The target is the chemotaxis protein CheE from Alphaproteobacteria, or possibly one domain of it.

Target sequence: MRRVYPKLRLHNTLRDPLGISVEQAVQRATSEMEAFSGEAFVVVDAAIAKLREMCAPGQGELDPSTVFDQAELVVDLAGLYTPPLCLAAQSLCNLAQKAMQSGSIDRGAVSVHVETLLLLRSMDGKESPTTRAIIDGLVAVVAKAR

Starting minibinder sequence: MEEIKKLTFLDILFELFYKGNYSKEDIKEIKKDVYDVLMEEFGMSEETVIKFFKFFRARKKLEKIKN

Modelled complex:
Amino acid sequence: MRRVYPKLRLHNTLRDPLGISVEQAVQRATSEMEAFSGEAFVVVDAAIAKLREMCAPGQGELDPSTVFDQAELVVDLAGLYTPPLCLAAQSLCNLAQKAMQSGSIDRGAVSVHVETLLLLRSMDGKESPTTRAIIDGLVAVVAKAR
Amino acid sequence: MEEIKKLTFLDILFELFYKGNYSKEDIKEIKKDVYDVLMEEFGMSEETVIKFFKFFRARKKLEKIKN
Repeated sequence: MRRVYPKLRLHNTLRDPLGISVEQAVQRATSEMEAFSGEAFVVVDAAIAKLREMCAPGQGELDPSTVFDQAELVVDLAGLYTPPLCLAAQSLCNLAQKAMQSGSIDRGAVSVHVETLLLLRSMDGKESPTTRAIIDGLVAVVAKAR
Repeated sequence: MEEIKKLTFLDILFELFYKGNYSKEDIKEIKKDVYDVLMEEFGMSEETVIKFFKFFRARKKLEKIKN
């Protein structure tokens, strides 16, 4: 692995006389990040649906590793766009991680997180005192989980 | 001529991260190098650089899922 190569390559590339300012590059980057959101949210919606399916009656034991993997998709793909949704998904990651360490997972706690993800997704991820209170409640649930 | 500028700043940065199969330890050092260049030499805010890393992680994750 070439540790020096990425920094040298980045420096040379950005100093290339392409005639674009740093401000222009950042503005175009922001536009590209916004255009990317559609693809990201297709995956986010699929991950939430999978989590909901896993919590459905008759599905058997929840696998904490699978819960973590799906929640992490939401964190990674929604994190740039919708902070409340990302925070709720991070709380679910933390819950799943505790469950992997303890060997058991609280299905009720997972289900509450999944319904919160669905709610926040329907609200288009807008921040409000209500969404902040909901997130604080999730964090408290995880703090009490075994 | 008009196609020379199709590659964007983000495409260049994403290619650097996407083509690398880096460990978590290597990622930390690469992030430090990128922070040094973008913030100190190009004057970008830390908030902006953090957004770039979130985007790179998201794009890399999406490409992995599709492949």

All structures and outcomes described here are computed with a structural model and have not been checked by experiment.

What happens if the starting binder changes from F to I at position 42 and F to Y at position 55? Predicted binding stays about the same. I42 keeps hold of target L14 and V22 but no longer reaches R15, while Y55 lies against target M33, F36 and L80 just as the old ring did. The hydrophobic contacts largely survive, and the starting design remains the incumbent, the best design so far.

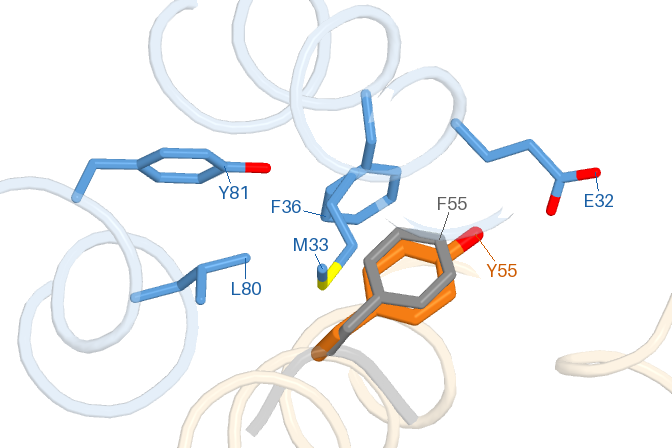
F to Y at binder position 55 near target E32, M33, F36, L80 and Y81, with the old side chain gray, the new one orange and target residues blue. Throughout, dashed lines are the polar contacts of just the one model drawn; only those that persist from model to model count as bonds in the text.

What if F to Y at position 55 comes with D to A at position 33 and K to I at position 54? The modelled interaction is essentially unchanged, so the incumbent stays. In the binder's third helix, I54 settles against target G79 and L80, and Y55 trades L80 for a hydrogen bond to target E32. In the second helix, A33 only grazes target K7, where the aspartate had packed. These gains and losses may cancel.

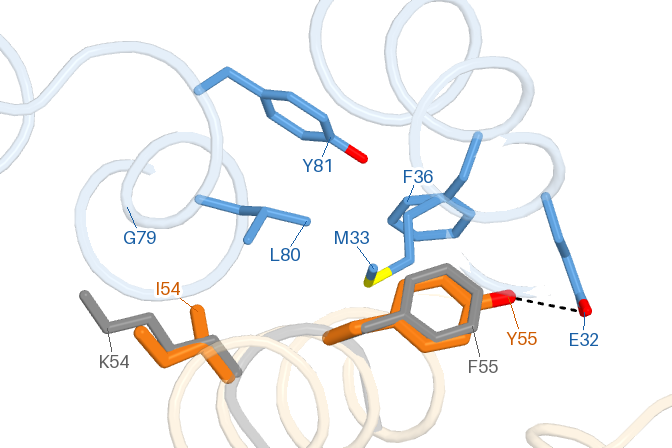
F to Y at position 55 and K to I at position 54, with target E32, M33, F36, G79, L80 and Y81.

How does R to Q at position 59 fare alone? It is predicted to diminish binding and is dropped. The arginine rests on target F36, and the model cannot place the glutamine variant with confidence. A long, positive side chain may suit an aromatic ring with acidic neighbours, though there are no reliable new contacts to support that reading.

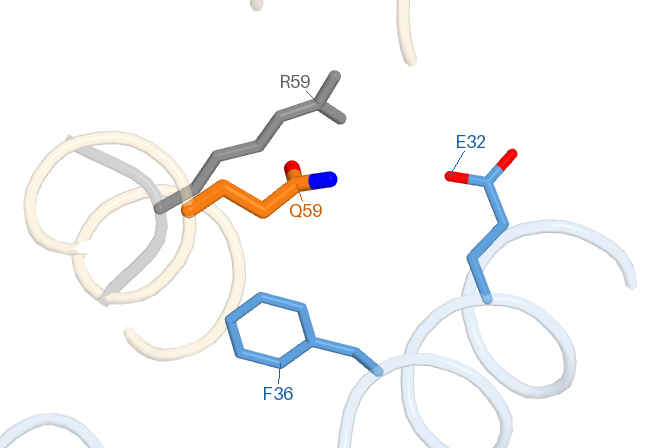
R to Q at position 59, with target E32 and F36.

Does K to R at position 61 make a difference? Hardly any, by the model, and the lysine stays. Either residue forms salt bridges with target E72 and D76 and packs against L73. Both offer a positive charge on a long stem, which is probably what this acidic patch needs.

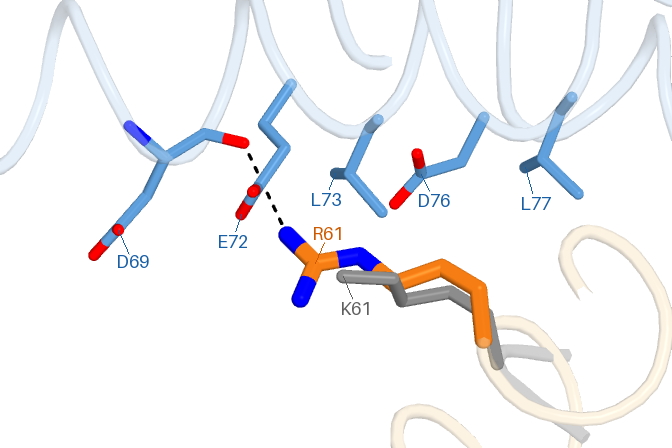
K to R at position 61, with target D69, E72, L73, D76 and L77.

What comes of E to R at position 3, K to S at position 5 and F to Y at position 55? The modelled interaction gets much stronger, and this design becomes the incumbent. Positions 3 and 5, in the binder's N-terminal loop, previously made no lasting contact. Now binder R3 pairs its backbone with target D16, packs on P17 and I20, and hydrogen-bonds to the backbone of G19. Binder S5 and I4 form backbone hydrogen bonds with target L14 and I20, respectively.

Y55 also bonds to target E32, while binder T8 lets go of it. Since the tyrosine came with no gain in earlier steps, the newly anchored loop is the likelier explanation, although this step isolates none of the mutations.

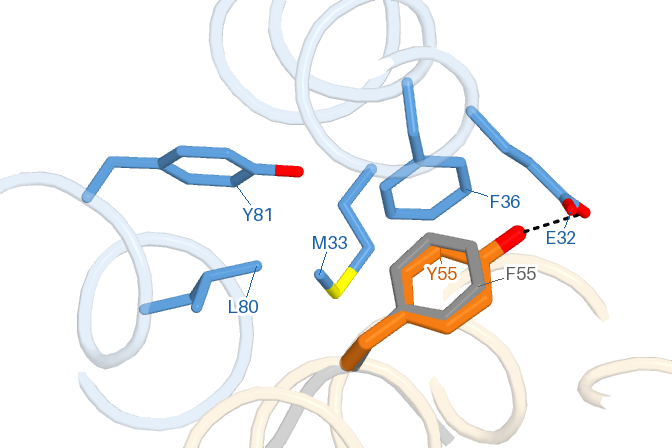
F to Y at position 55, with target E32, M33, F36, L80 and Y81.

What about L to E at position 16, in the first helix? Predicted binding holds level, and the mutation is not kept. The leucine packs on target Y5, whereas the glutamate merely brushes target R9. Binder F17 picks up a contact with target L10, which may help offset the loss.

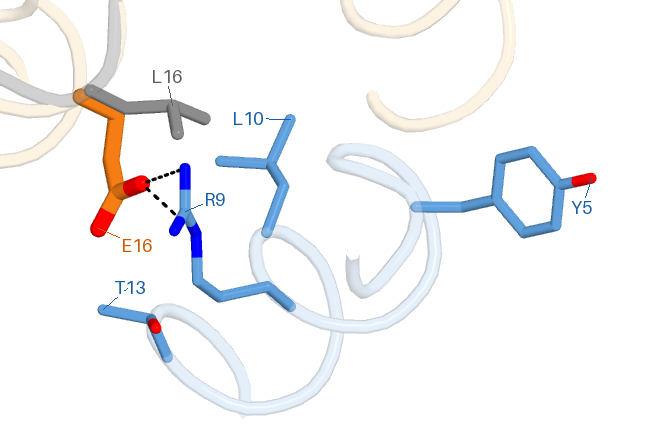
L to E at position 16, with target Y5, R9, L10 and T13.

How does the second helix respond to I to L at position 30 and V to I at position 34? The pair is predicted to boost binding, and both mutations join the incumbent. I34 covers target L10 as the valine did, with an extra carbon. L30 gives up packing on target V4 and only skims Y5. A snugger hydrophobic fit is possible, but the contacts do not explain the gain.

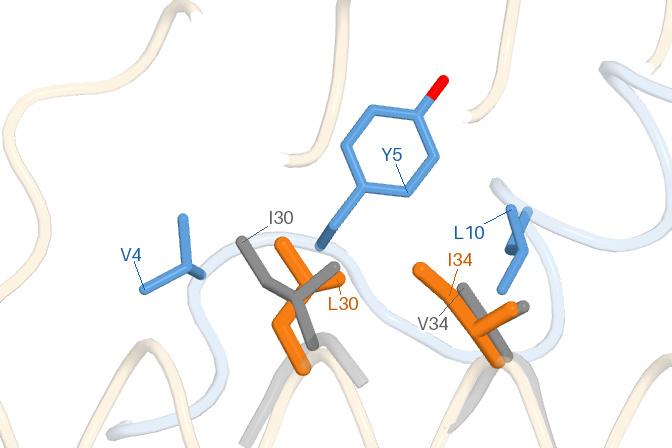
I to L at position 30 and V to I at position 34, with target V4, Y5 and L10.

What follows from L to K at position 13 and R to K at position 57? The design is much less likely to bind, by the model, and is set aside. K57 preserves the salt bridge and packing with target D76. K13, however, finds no stable partner where the leucine lay against target L14. Putting a charge beside that hydrophobic residue is the more plausible cause, though neither mutation is tested alone.

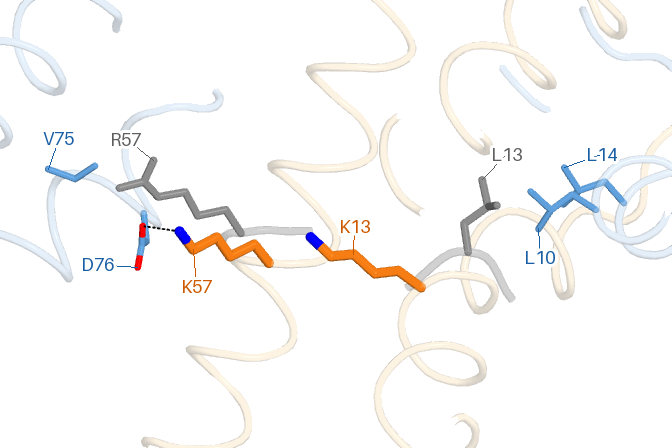
R to K at position 57 and L to K at position 13, with target L10, L14, V75 and D76.

What is the effect of D to E at position 33, F to D at position 42 and Y to L at position 55? Together they are predicted to diminish binding sharply, so the incumbent stands. No dependable pose emerges. In the incumbent, D33 forms a salt bridge with target R3, F42 covers target H11, L14, R15 and V22, and Y55 spans target E32, M33, F36 and L80. Removing both rings, and putting a charge in place of one, could well be too disruptive.

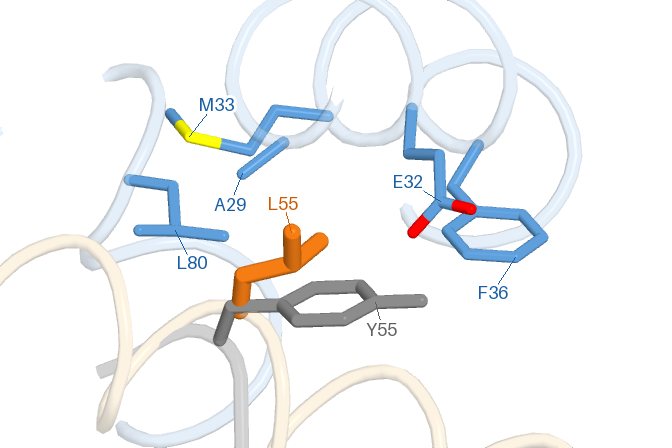
Y to L at position 55, with target A29, E32, M33, F36 and L80.

Where do D to A at position 11 and E to R at position 29 lead? The modelled interaction becomes far weaker, and neither is retained. A11 removes a negative charge near target E32, which in principle should ease repulsion. But R29 loses the glutamate's salt bridge with target R3, and binder D33 loses its own bridge to that residue. A positive charge facing the target's basic N-terminus may be the problem.

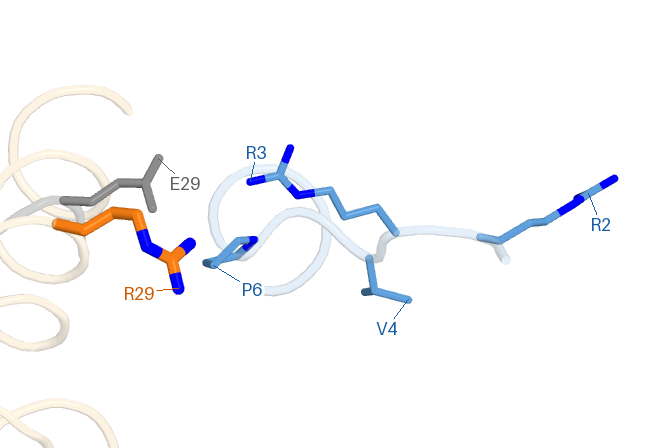
E to R at position 29, with target R2, R3, V4 and P6.

Consider E to A at position 29, F to L at position 42 and K to F at position 54: what results? Predicted binding falls, leaving the incumbent in place. F54 adds target G79 to the existing contact with L80. Meanwhile, A29 cannot form the salt bridge with target R3, and L42 retains only V22 from the patch that the phenylalanine covered. Those losses seem to outweigh the added packing.

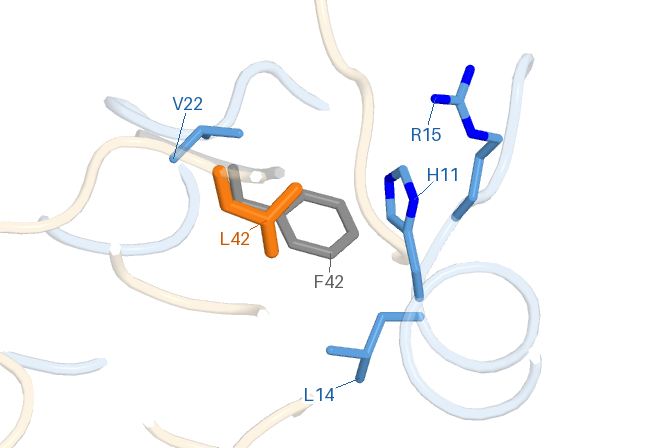
F to L at position 42, with target H11, L14, R15 and V22.

What does T to S at position 8 do? It is predicted to boost binding, and the serine is carried into a new incumbent. The threonine, just before the first helix, had no steady contact in the previous incumbent. Serine hydrogen-bonds to target E32, while Y55 releases its bond to the same residue. Without threonine's methyl group, the hydroxyl may reach the carboxylate more easily.

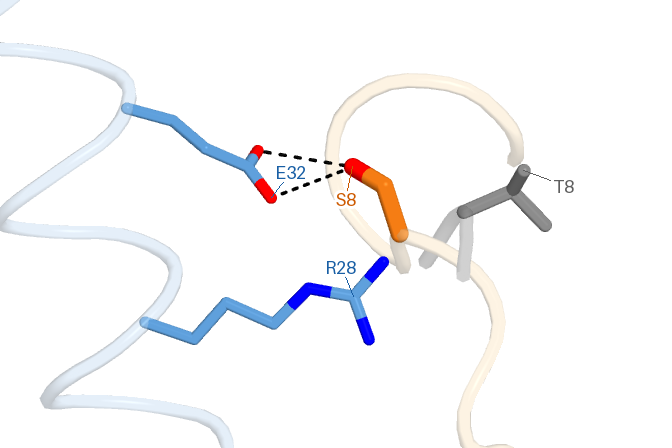
T to S at position 8, with target R28 and E32.

How do L to E at position 16, K to Q at position 31 and F to I at position 42 perform together? The modelled interaction weakens, and the incumbent is unchanged. Position 31 has no regular target contact with either residue. E16 again loses target Y5, and I42 again falls short of target R15. Both were tolerated in earlier designs, so their cost may depend on context, or Q31 may act indirectly.

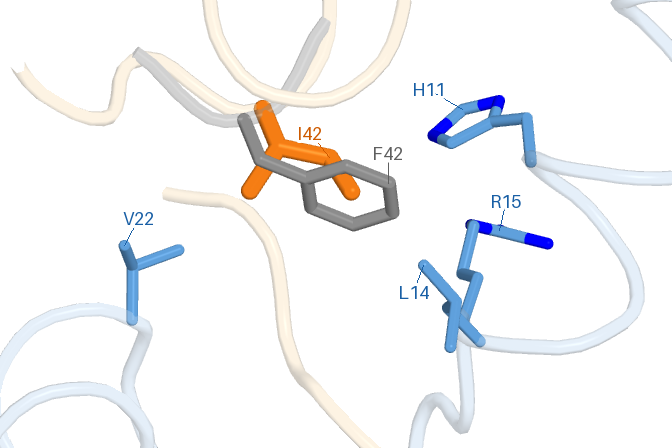
F to I at position 42, with target H11, L14, R15 and V22.

What happens with R to S at position 3? By the model, binding becomes far less likely, so the arginine stays. Serine keeps none of its contacts with target D16, P17, G19 and I20. Even the backbone pairing disappears, although serine has the atoms to make it. This single mutation suggests that the long side chain holds the binder's backbone in position against the target loop.

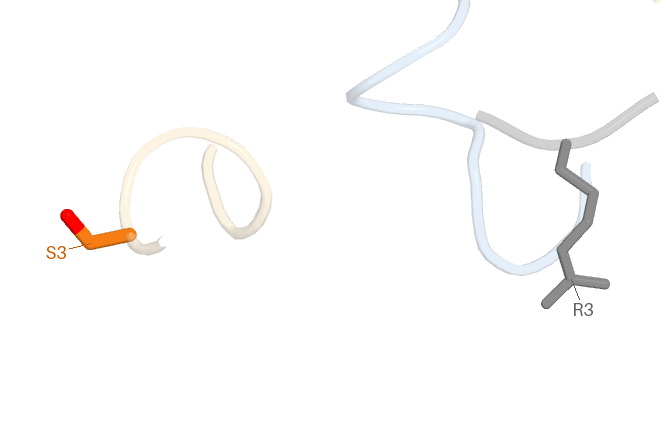
R to S at position 3, with the old binder laid onto the new pose and no target residue close enough to be drawn.

What about K to S at position 6 together with K to R at position 61? Predicted binding barely moves, and the incumbent is retained. Position 6 hydrogen-bonds to target R28 through its backbone, which serine does as well as lysine. R61 reproduces the salt bridges to target E72 and D76 and the packing on L73 and L77.

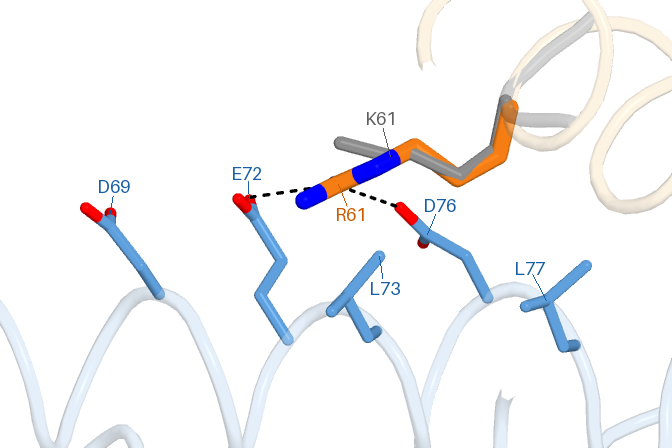
K to R at position 61, with target D69, E72, L73, D76 and L77.

And if D to E at position 26 accompanies K to S at position 6 and K to R at position 61? The model again predicts much the same binding, so nothing is adopted. E26, in the second helix, touches target V4 as the shorter aspartate does. S6 and R61 likewise preserve their predecessors' contacts.

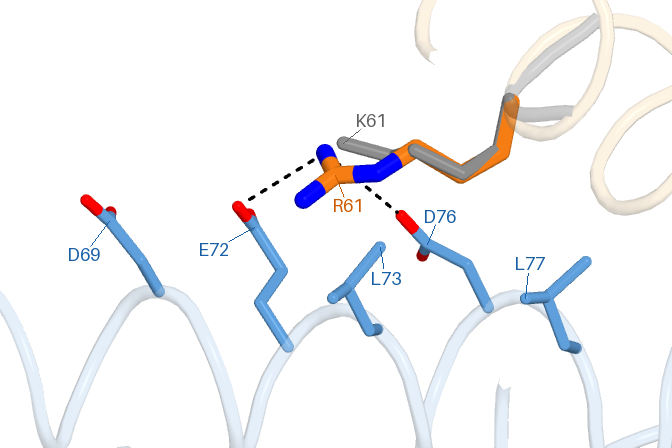
K to R at position 61, shown beside target D69, E72, L73, D76 and L77.

What results from L to F at position 13, E to Y at position 29 and F to Q at position 42? A large drop in binding is predicted, and the incumbent holds. Y29 packs on target R3, which the glutamate only brushes in the incumbent. However, F13 and the polar Q42 both lose target L14, and Q42 also loses H11 and R15. The backbone bonds from binder R3 and S5 vanish too, suggesting that this packing helps support the loop anchor.

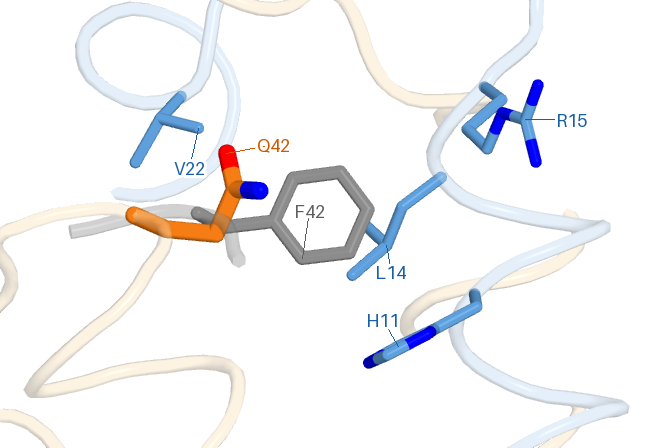
F to Q at position 42, with target H11, L14, R15 and V22.

How does the binder take S to K at position 5 with Y to I at position 55? The modelled interaction is much weaker, and the pair is discarded. The model finds no trustworthy pose. Lysine reverses an earlier mutation where the binder's backbone meets target L14, and isoleucine removes the ring lying on target M33 and F36. Either could be responsible.

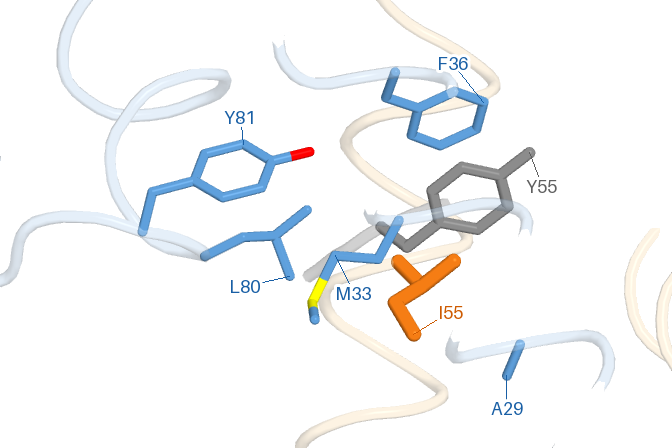
Y to I at position 55, with target A29, M33, F36, L80 and Y81.

What do D to E at position 26 and K to R at position 61 do as a pair? They leave predicted binding about where it was and are not carried forward. Each keeps its charge and its partners: target V4 for position 26, and target E72, L73, D76 and L77 for position 61.

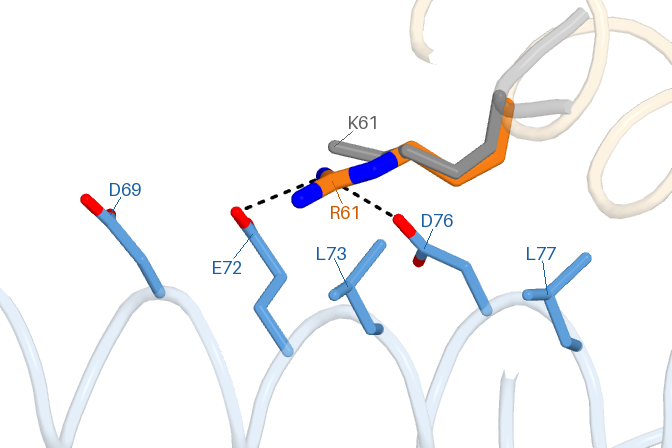
K to R at position 61, among target D69, E72, L73, D76 and L77.

The best design overall is the incumbent established by T to S at position 8. It also carries R3, S5, L30, I34 and Y55, has a confidently modelled interface, and is predicted to bind far more strongly than the starting design.

Final sequence: MERISKLSFLDILFELFYKGNYSKEDIKELKKDIYDVLMEEFGMSEETVIKFFKYFRARKKLEKIKN

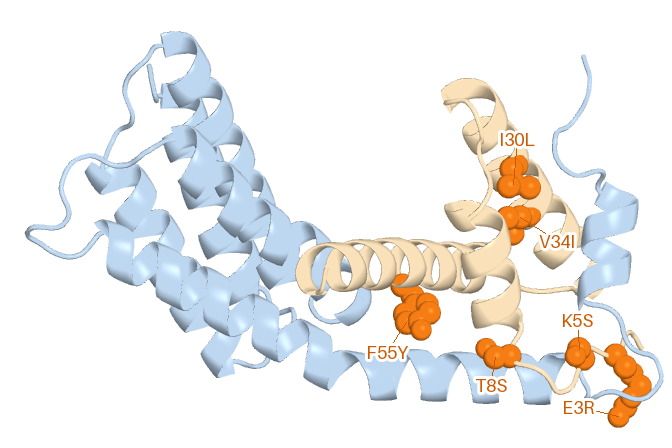
The whole final complex, with the target pale blue, the binder pale orange and the side chains that differ from the start as orange spheres.

Against CheE, the predictions favor a binder whose N-terminal loop pairs its backbone with target L14, D16 and I20. Arginine at binder position 3 has the clearest individual support, and serine at position 5 accompanies it. Serine at position 8 is preferred to threonine beside target E32.

They also favor hydrophobic cover: leucine at binder position 13 and phenylalanine at 42 around target L14, leucine at 30 and isoleucine at 34 near target V4 and L10, and an aromatic ring at 55 on target M33 and F36. Arginine at 59 suits target F36, and either lysine or arginine at 61 suits target E72 and D76. Acidic residues at binder positions 29 and 33 appear to fit the target's basic N-terminus.

The model argues against serine at binder position 3 and glutamine at 59. On the less direct evidence of combined mutations, it also disfavors lysine or phenylalanine at 13, a positive charge at 29, polar residues at 42 and loss of the ring at 55.